Student: What surface of the target does this binder cover?

Tutor: A largely hydrophobic stretch of sheet and neighboring loops on a cyanobacterial methyltransferase type 11 domain-containing protein. The 94-residue minibinder lays helices across it and pairs two strands with the target's. Structures and binding changes alike are computed predictions, not laboratory measurements.

Student: Here is the target: MLPCAKTFIAGDFTVLVPQPIGTQQKSFNIILASFSLHYLKLKQKYELMGQLLQLLNSDGVPIFIDIIRQEAEDRTTYIDRYLKNIRQDWTVHTPQEVLSIETHITSSDFPETQKTLQQMALQHGFSWSECLYQDSLEFWQLLCFYK

And the starting design: MRRRATKREKIEAAVEMMERLERNPFPEEPPRRRRRYRRPSEREAIEGALRFARRVLELGDGPRAFVLIPGGEILAGTAEELEEELERRLRRLR

Here is the predicted structure of the unmutated complex.
């Protein structure tokens, strides 16, 4: 039995986001996406953002926390800056572990700029956004979008 | 007296969570060198989400939340349900 109006759901977002929209109450007070969207490419992010924003009720607050490139950085520059920074902290890893981590990041991270994500939100009907927190080395931000 | 949390209060809870993650997400672990930025591990992300859920509970009556954690997994439910599940996952990781 679908746990009859079961309020808790866990699972892969690519499966569950389309299903909850069609089969469950679409009224959430909070969406928190924490370091979870950066492996998607631009078009996938655009589509998912729209789906997530439609899950909010009128009082809901969308909070997106993820890696964000500086406006002047392309992807390659961001990734190089990030890898240089973290290599200083990975002194206890073997060279093979470091290579594996670097390969994953290089192949799987697609940071956007703040401006690009703001434009996505505008295209989905939000009127503005703001960055409410940024890490001291400018690798990631907390963004909130407003209607 | 505790009422429904406002949008601003919910945002402040998330900002507080991120400030703690940047500074010292695991206080019982030895400090790393300078604590340079790195992406949260699965354990760090689950602990951050748990702190977020607990702060939301302190701010208002169990609002429904939709949390997307690293790896692309959704957790959706009340803050109480999220707290329970996140505690369970954290125990499994230890």
């Amino acid at each position: 039995m679908l746990p009859c109006a079961k309020t808790f759901i866990a699972g892969d977002f690519t499966v569950l986001v389309p299903q909850p929209i069609g089969t469950q109450q679409k009224s959430f007070n909070i969406i928190l996406a924490s370091f979870s969207l950066h492996y998607l490419k631009l078009k996938q992010k655009y589509e998912l953002m729209g789906q997530l924003l439609q899950l909010l009720n009128s009082d809901g607050v969308p909070i997106f926390i993820d890696i964000i490139r500086q406006e002047a950085e392309d992807r390659t520059t961001y990734i190089d800056r990030y890898l240089k920074n973290i290599r200083q902290d990975w002194t206890v890893h073997t060279p093979q572990e470091v290579l594996s981590i670097e390969t994953h990041i290089t192949s799987s991270d697609f940071p956007e700029t703040q401006k690009t994500l703001q434009q996505m939100a505008l295209q989905h009907g939000f009127s503005w956004s703001e960055c409410l927190y940024q890490d001291s080395l400018e690798f990631w931000q907390l963004l909130c979008f407003y209607k | 007296m505790r009422r429904r949390a406002t949008k601003r209060e919910k945002i402040e809870a998330a900002v507080e969570m991120m400030e703690r993650l940047e500074r010292n997400p695991f206080p019982e672990e030895p400090p790393r060198r300078r604590r340079r930025y790195r992406r949260p591990s699965e354990r760090e992300a689950i602990e951050g989400a748990l702190r977020f859920a607990r702060r939301v509970l302190e701010l208002g009556d169990g609002p429904r939340a939709f949390v997307l954690i690293p790896g692309g997994e959704i957790l959706a439910g009340t803050a109480e349900e999220l707290e329970e599940e996140l505690e369970r996952r954290l125990r499994r990781l230890r």

I'll spell out binder residues and use three-letter names for the target's. The first trial changes alanine 14 to glycine and leucine 68 to proline. The alanine, in the first helix, touches Ile63. The leucine, in the first strand, touches Phe13 and Ala33 and pairs its backbone with Leu32 and Ser34. Is the binder likely to get stickier?

Tutor: No, likely far less sticky, so the starting sequence remains the working design. No reliable bound arrangement emerges. Proline cannot donate a backbone hydrogen bond and glycine loosens helices, so either could be responsible.

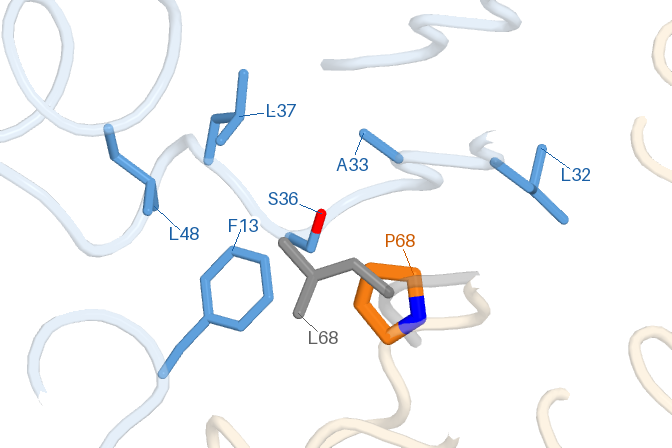
Leucine 68 to proline near Phe13 and Leu32, with the old side chain gray, the new one orange and target residues blue. The close-ups each come from a single predicted structure, whose polar contacts are dashed; some don't hold up in repeat predictions, and the text doesn't count them.

Student: Next come phenylalanine 66 to valine and isoleucine 69 to leucine, on that strand. The ring contacts Val17, Phe28, Ile31, Leu52 and Leu55; the isoleucine grazes Ser34 and Ser36. How does this variant stack up?

Tutor: Far ahead in predicted binding, and both substitutions are kept. Valine retains Phe28 and the backbone pairing, while leucine stays peripheral. Despite touching less, a smaller, strand-favoring residue may let the strand settle better.

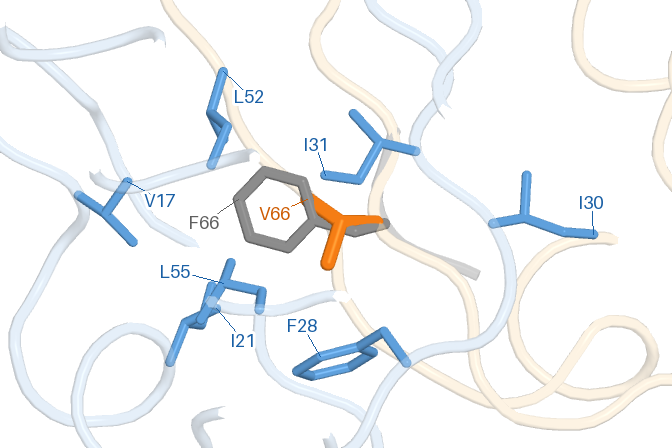
Phenylalanine 66 to valine, beside target Phe28, Ile31 and Leu52.

Student: Now arginine 64 to valine, valine 66 to leucine and glutamate 81 to lysine. The first two touch Phe28, with arginine also hydrogen-bonding to Gln24; the glutamate, in the third helix, touches Phe8. Is binding up, down or flat?

Tutor: Down in the predictions, so none stays. The Gln24 bond disappears, leucine adds Ile31, and lysine still meets Phe8. These contacts don't single out a cause.

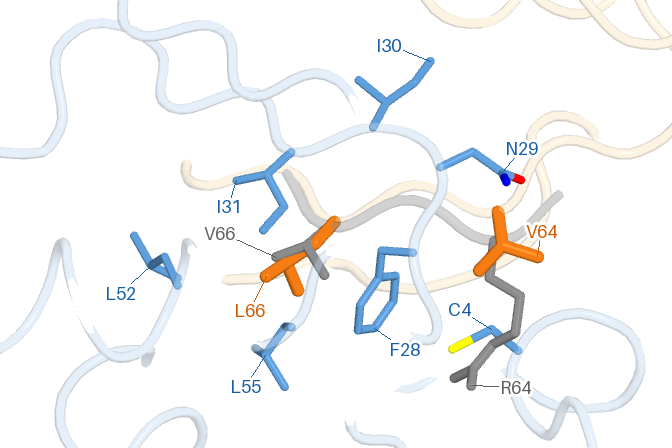
Arginine 64 to valine and valine 66 to leucine, near target Phe28 and Ile31.

Student: Isoleucine 11, in the first helix, rests against Val61, Leu132, Cys144 and Tyr146. Would isoleucine 11 to asparagine, with arginine 64 to threonine beside Gln24 and Phe28, make the binder better?

Tutor: Probably not; it looks far worse. Asparagine hydrogen-bonds to Tyr146 but leaves Val61 and Cys144, and threonine loses Gln24. A polar amide may suit that greasy patch poorly.

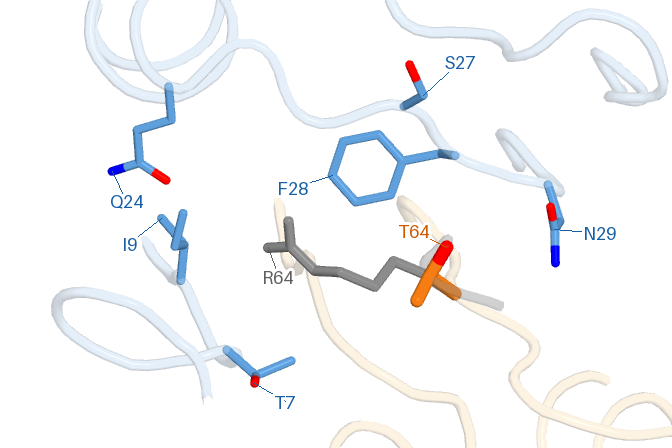
Arginine 64 to threonine, near target Gln24, Phe28 and Asn29.

Student: Take alanine 45 to isoleucine, glycine 72 to arginine and isoleucine 74 to valine. The second-helix alanine skims Ser34, the loop glycine bonds to Phe13's backbone, and the second-strand isoleucine touches Phe13, Val17 and Ile21. Would this bind less well?

Tutor: No, it is predicted to bind better, and becomes the working design. Isoleucine 45 reaches Phe35, arginine forms a salt bridge with Asp12, and valine sits against Phe13, Leu16 and Ile21. Added packing and charge pairing may both help.

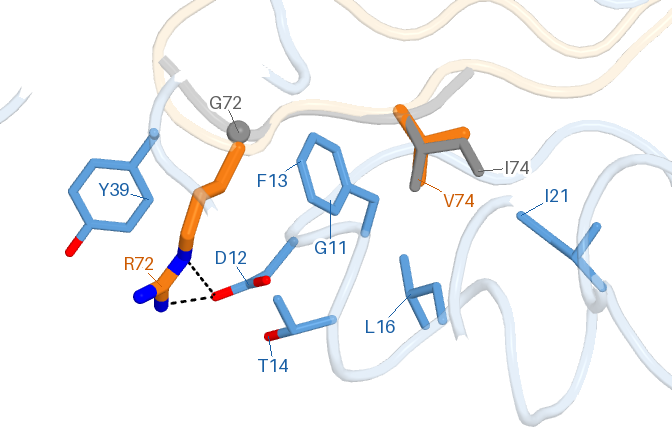
Isoleucine 74 to valine and glycine 72 to arginine, around target Asp12, Phe13 and Ile21.

Student: Leucine 68 now nestles among Phe13, Ala33 and Leu52, while leucine 69 only brushes the target. Are leucine 68 to phenylalanine and leucine 69 to arginine likely to make it stickier?

Tutor: No, likely much less sticky. The ring adds Val17 and Leu37, but backbone pairing with Ser34 is lost; arginine hardly reaches Ser36. The extra bulk may pry the strand away.

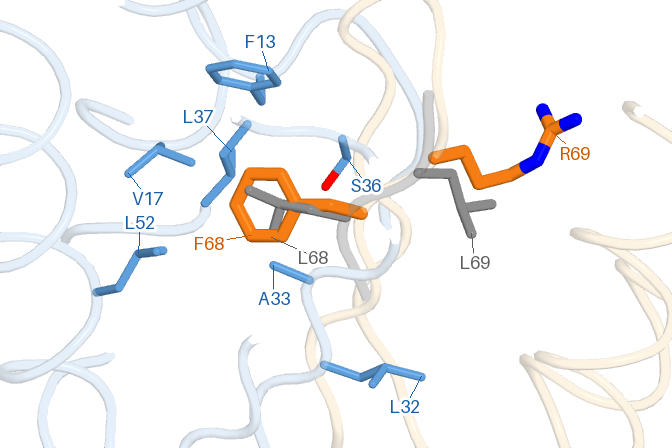
Leucine 68 to phenylalanine and leucine 69 to arginine, near target Phe13, Ser36 and Leu52.

Student: Consider leucine 68 to glutamate in that pocket, with glutamate 22 to alanine and arginine 32 to leucine. Glutamate 22, in the first helix, hydrogen-bonds to Tyr133 and Ser136; the loop arginine touches Trp90. How does this compare with the working design?

Tutor: Far behind it in modelled binding. Alanine gives up those hydrogen bonds, and leucine 32 finds no lasting partner. Glutamate 68 keeps the backbone pairing and bonds to Ser36, but a charge in a hydrophobic pocket is probably costly.

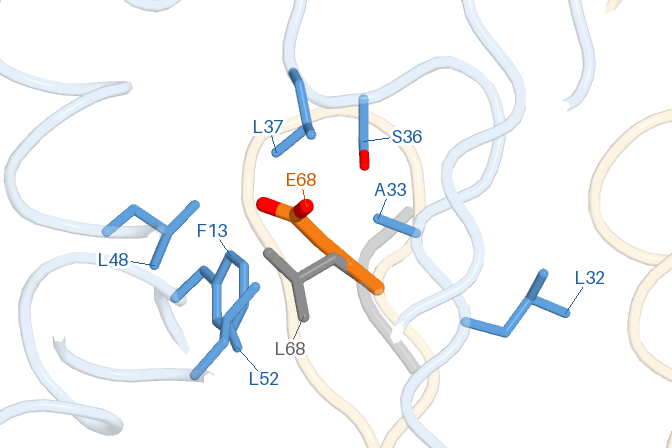
Leucine 68 to glutamate, among target Phe13, Ala33 and Ser36.

Student: Suppose leucine 68 to phenylalanine returns, this time with alanine 49 to lysine, where the second helix grazes Leu32. Up, down or flat?

Tutor: Predicted binding is far down. Lysine hydrogen-bonds to Ser34, yet position 68 again loses its pairing there. The repetition casts suspicion on phenylalanine, though it never appears alone.

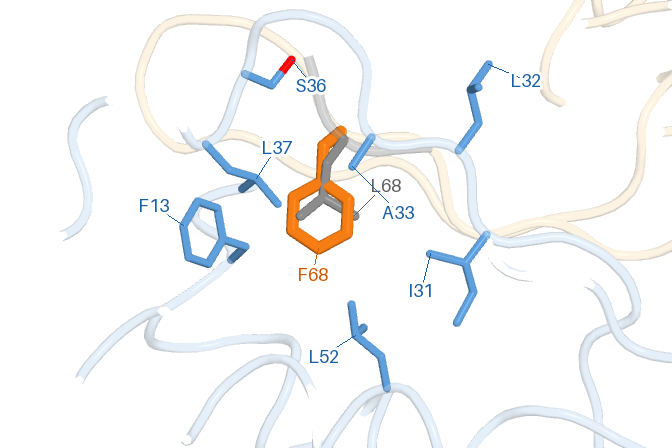
Leucine 68 to phenylalanine, near target Phe13, Leu37 and Leu52.

Student: In the first helix, methionine 18 touches Phe35, Ile65, Tyr133 and Trp140, and glutamate 19 touches Tyr133. Would methionine 18 to glutamate, glutamate 19 to leucine and the peripheral leucine 69 to methionine improve the binder?

Tutor: Probably not; it looks worse. Positions 19 and 69 keep their neighbors, but glutamate 18 holds on to nothing, suggesting that this aromatic patch disfavors a charge.

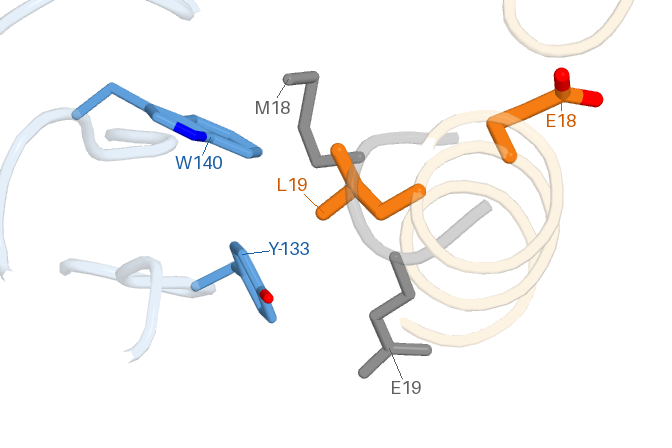
Methionine 18 to glutamate and glutamate 19 to leucine near target Tyr133 and Trp140, with the old binder overlaid on the new pose.

Student: Back on the first strand come arginine 64 to valine, leucine 68 to valine and leucine 69 to alanine. The arginine meets Gln24 and Phe28, leucine 68 fills its pocket, and leucine 69 skims Ser34. Would this bind less well?

Tutor: Yes, it is expected to bind far less well. Both valines lose their backbone pairing, and alanine only grazes Tyr39. Valine 68 may be too short to anchor the strand.

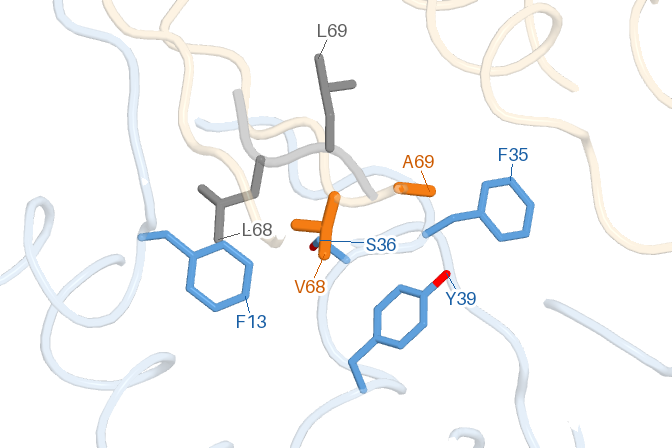
Leucine 68 to valine and leucine 69 to alanine near target Phe13, Ser36 and Tyr39, with the old binder overlaid on the new pose.

Student: In the loops, arginine 4 brushes Asn29 and Asp59, and proline 63 rests on Asn29. Are arginine 4 to glycine and proline 63 to isoleucine likely to add stickiness?

Tutor: No, it is likely unchanged, and neither is kept. Glycine makes no steady contact and isoleucine adds Ile30, so these positions seem tolerant.

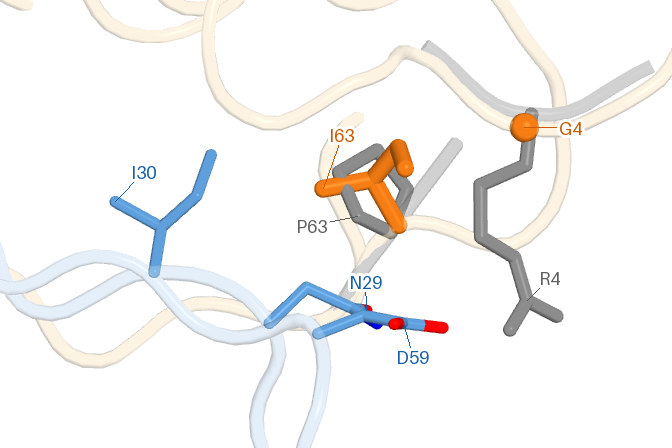
Proline 63 to isoleucine and arginine 4 to glycine, near target Asn29, Ile30 and Asp59.

Student: In the long loop, arginine 36 skims Leu137 and proline 40 lies against Phe35. Where does arginine 36 to phenylalanine, plus proline 40 to glycine, stand against the working design?

Tutor: Behind it in computed binding. Neither new residue engages the target. Glycine gives up Phe35 and may slacken the loop.

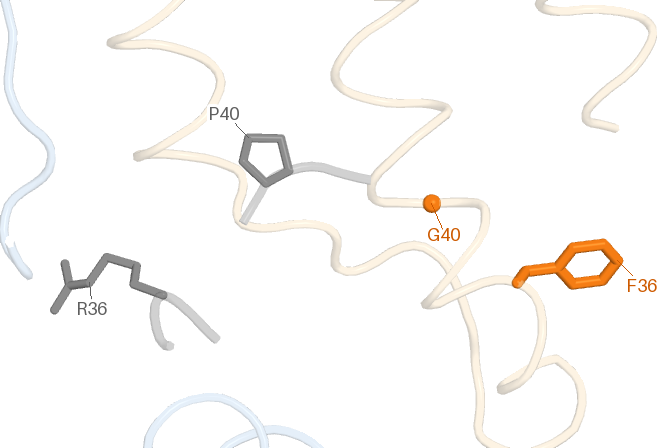
Arginine 36 to phenylalanine and proline 40 to glycine, with the old binder overlaid on the new pose and no target residue near enough to draw.

Student: Then arginine 64 to tyrosine, valine 66 to phenylalanine and valine 74 to isoleucine. The first two touch Phe28, the third touches Phe13, Leu16 and Ile21, and all pair with target backbone. Up, down or flat?

Tutor: Sharply down, the predictions say. All three lose that pairing, and phenylalanine scarcely reaches Leu32. Larger side chains together may overcrowd the space between the strands and the target.

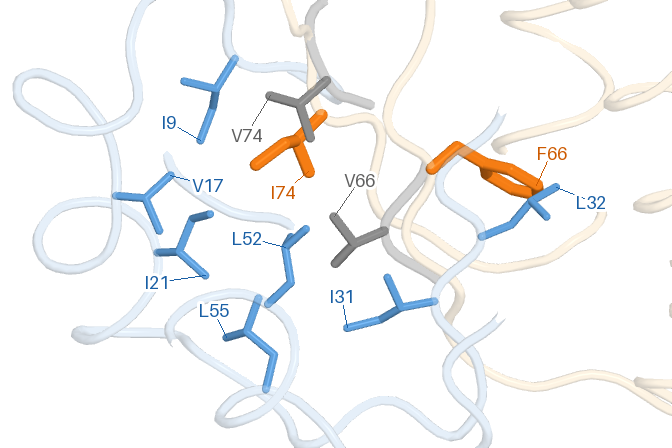
Valine 74 to isoleucine and valine 66 to phenylalanine, near target Ile9, Val17 and Leu32.

Student: Would methionine 18 to alanine, arginine 64 to serine and valine 67 to leucine make the binder better? The methionine occupies the aromatic patch, the arginine meets Gln24 and Phe28, and the first-strand valine touches Leu32.

Tutor: Probably, yes, and all three join the working design. Alanine touches Tyr133, Trp140 and Leu142, serine keeps only the backbone pairing, and leucine stays on Leu32. Binder positions 14, 17 and 21 gain contacts, so a small residue at 18 may let the helix sit closer.

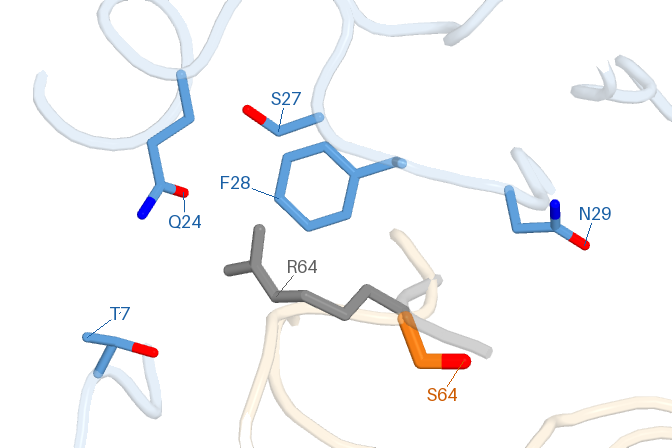
Arginine 64 to serine, near target Gln24, Phe28 and Asn29.

Student: Isoleucine 11 now touches Leu132 and Tyr146, and glutamate 73, in the second strand, grazes Gly11 and Phe13. Would isoleucine 11 to phenylalanine with glutamate 73 to alanine bind less well?

Tutor: No, it is predicted to bind about as well, so the working design stands. The ring adds Val61, Ile63 and Cys144, while alanine remains marginal. This patch seems to accept a larger hydrophobic group.

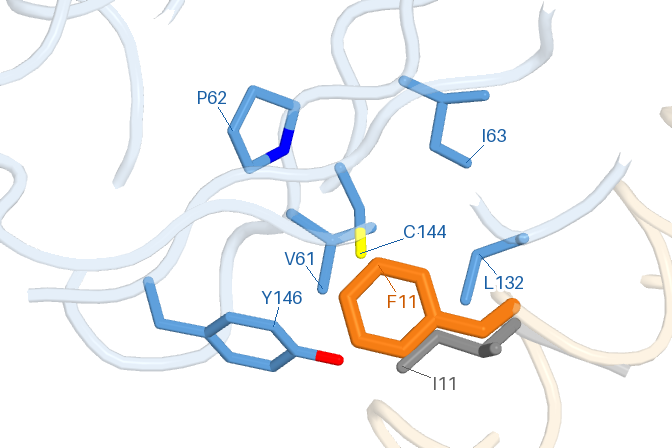
Isoleucine 11 to phenylalanine, among target Val61, Leu132 and Tyr146.

Student: Loop arginine 39 touches Phe35, Ile67 and Tyr82 and forms a salt bridge with Asp109; valine 66 pairs with Ile30 and Leu32. Are arginine 39 to tyrosine and valine 66 to proline likely to make it stickier?

Tutor: No, likely less sticky. Tyrosine loses Asp109 and Phe35, proline cannot donate a hydrogen bond to Ile30, and serine 64 comes unpaired too. Either substitution could account for the drop.

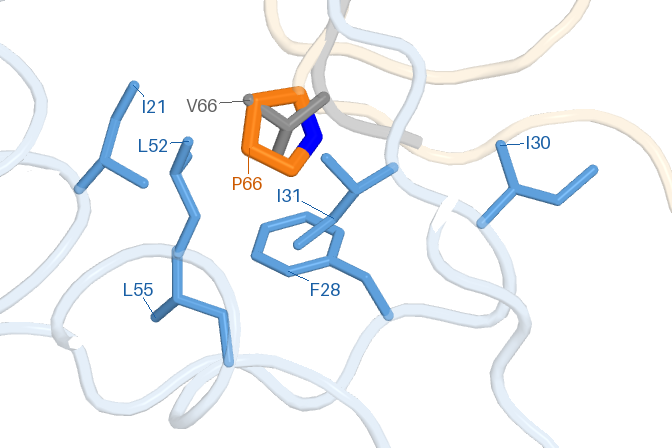
Valine 66 to proline, beside target Phe28, Ile30 and Ile31.

Student: Which design comes out best overall?

Tutor: The one from trial 14, which also carries the substitutions from trials 2 and 5. It is predicted to bind far better than the start, with a confidently modelled interface: MRRRATKREKIEAAVEMAERLERNPFPEEPPRRRRRYRRPSEREIIEGALRFARRVLELGDGPSAVLLLPGREVLAGTAEELEEELERRLRRLR

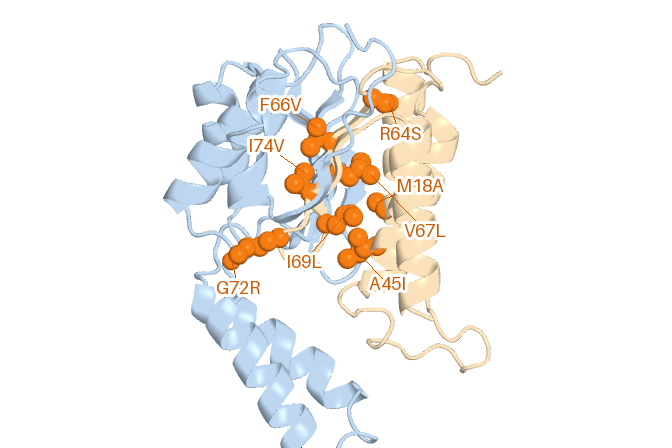
The final complex, with the target pale blue, the binder pale orange and side chains that differ from the start as orange spheres.

Student: So what does this target want from a binder?

Tutor: The predictions favor intact strand pairing, with binder positions 64 to 68 along Asn29 to Ser34, and 72 to 76 along Phe13 back to Ile9. They favor leucine at 68, since every variant replacing it fares far worse, and compact valines at 66 and 74. On the helices they favor a hydrophobic residue at 11, a small nonpolar one at 18, a hydrogen-bonding glutamate at 22, and isoleucine 45 joining the loop's proline 40 on Phe35. Arginines 39 and 72 complement Asp109 and Asp12. They disfavor proline in the first strand, aromatic bulk at 66 or 68, and polar or charged groups at 11, 18 or 68. Because every trial combines substitutions, each single-position preference remains an inference.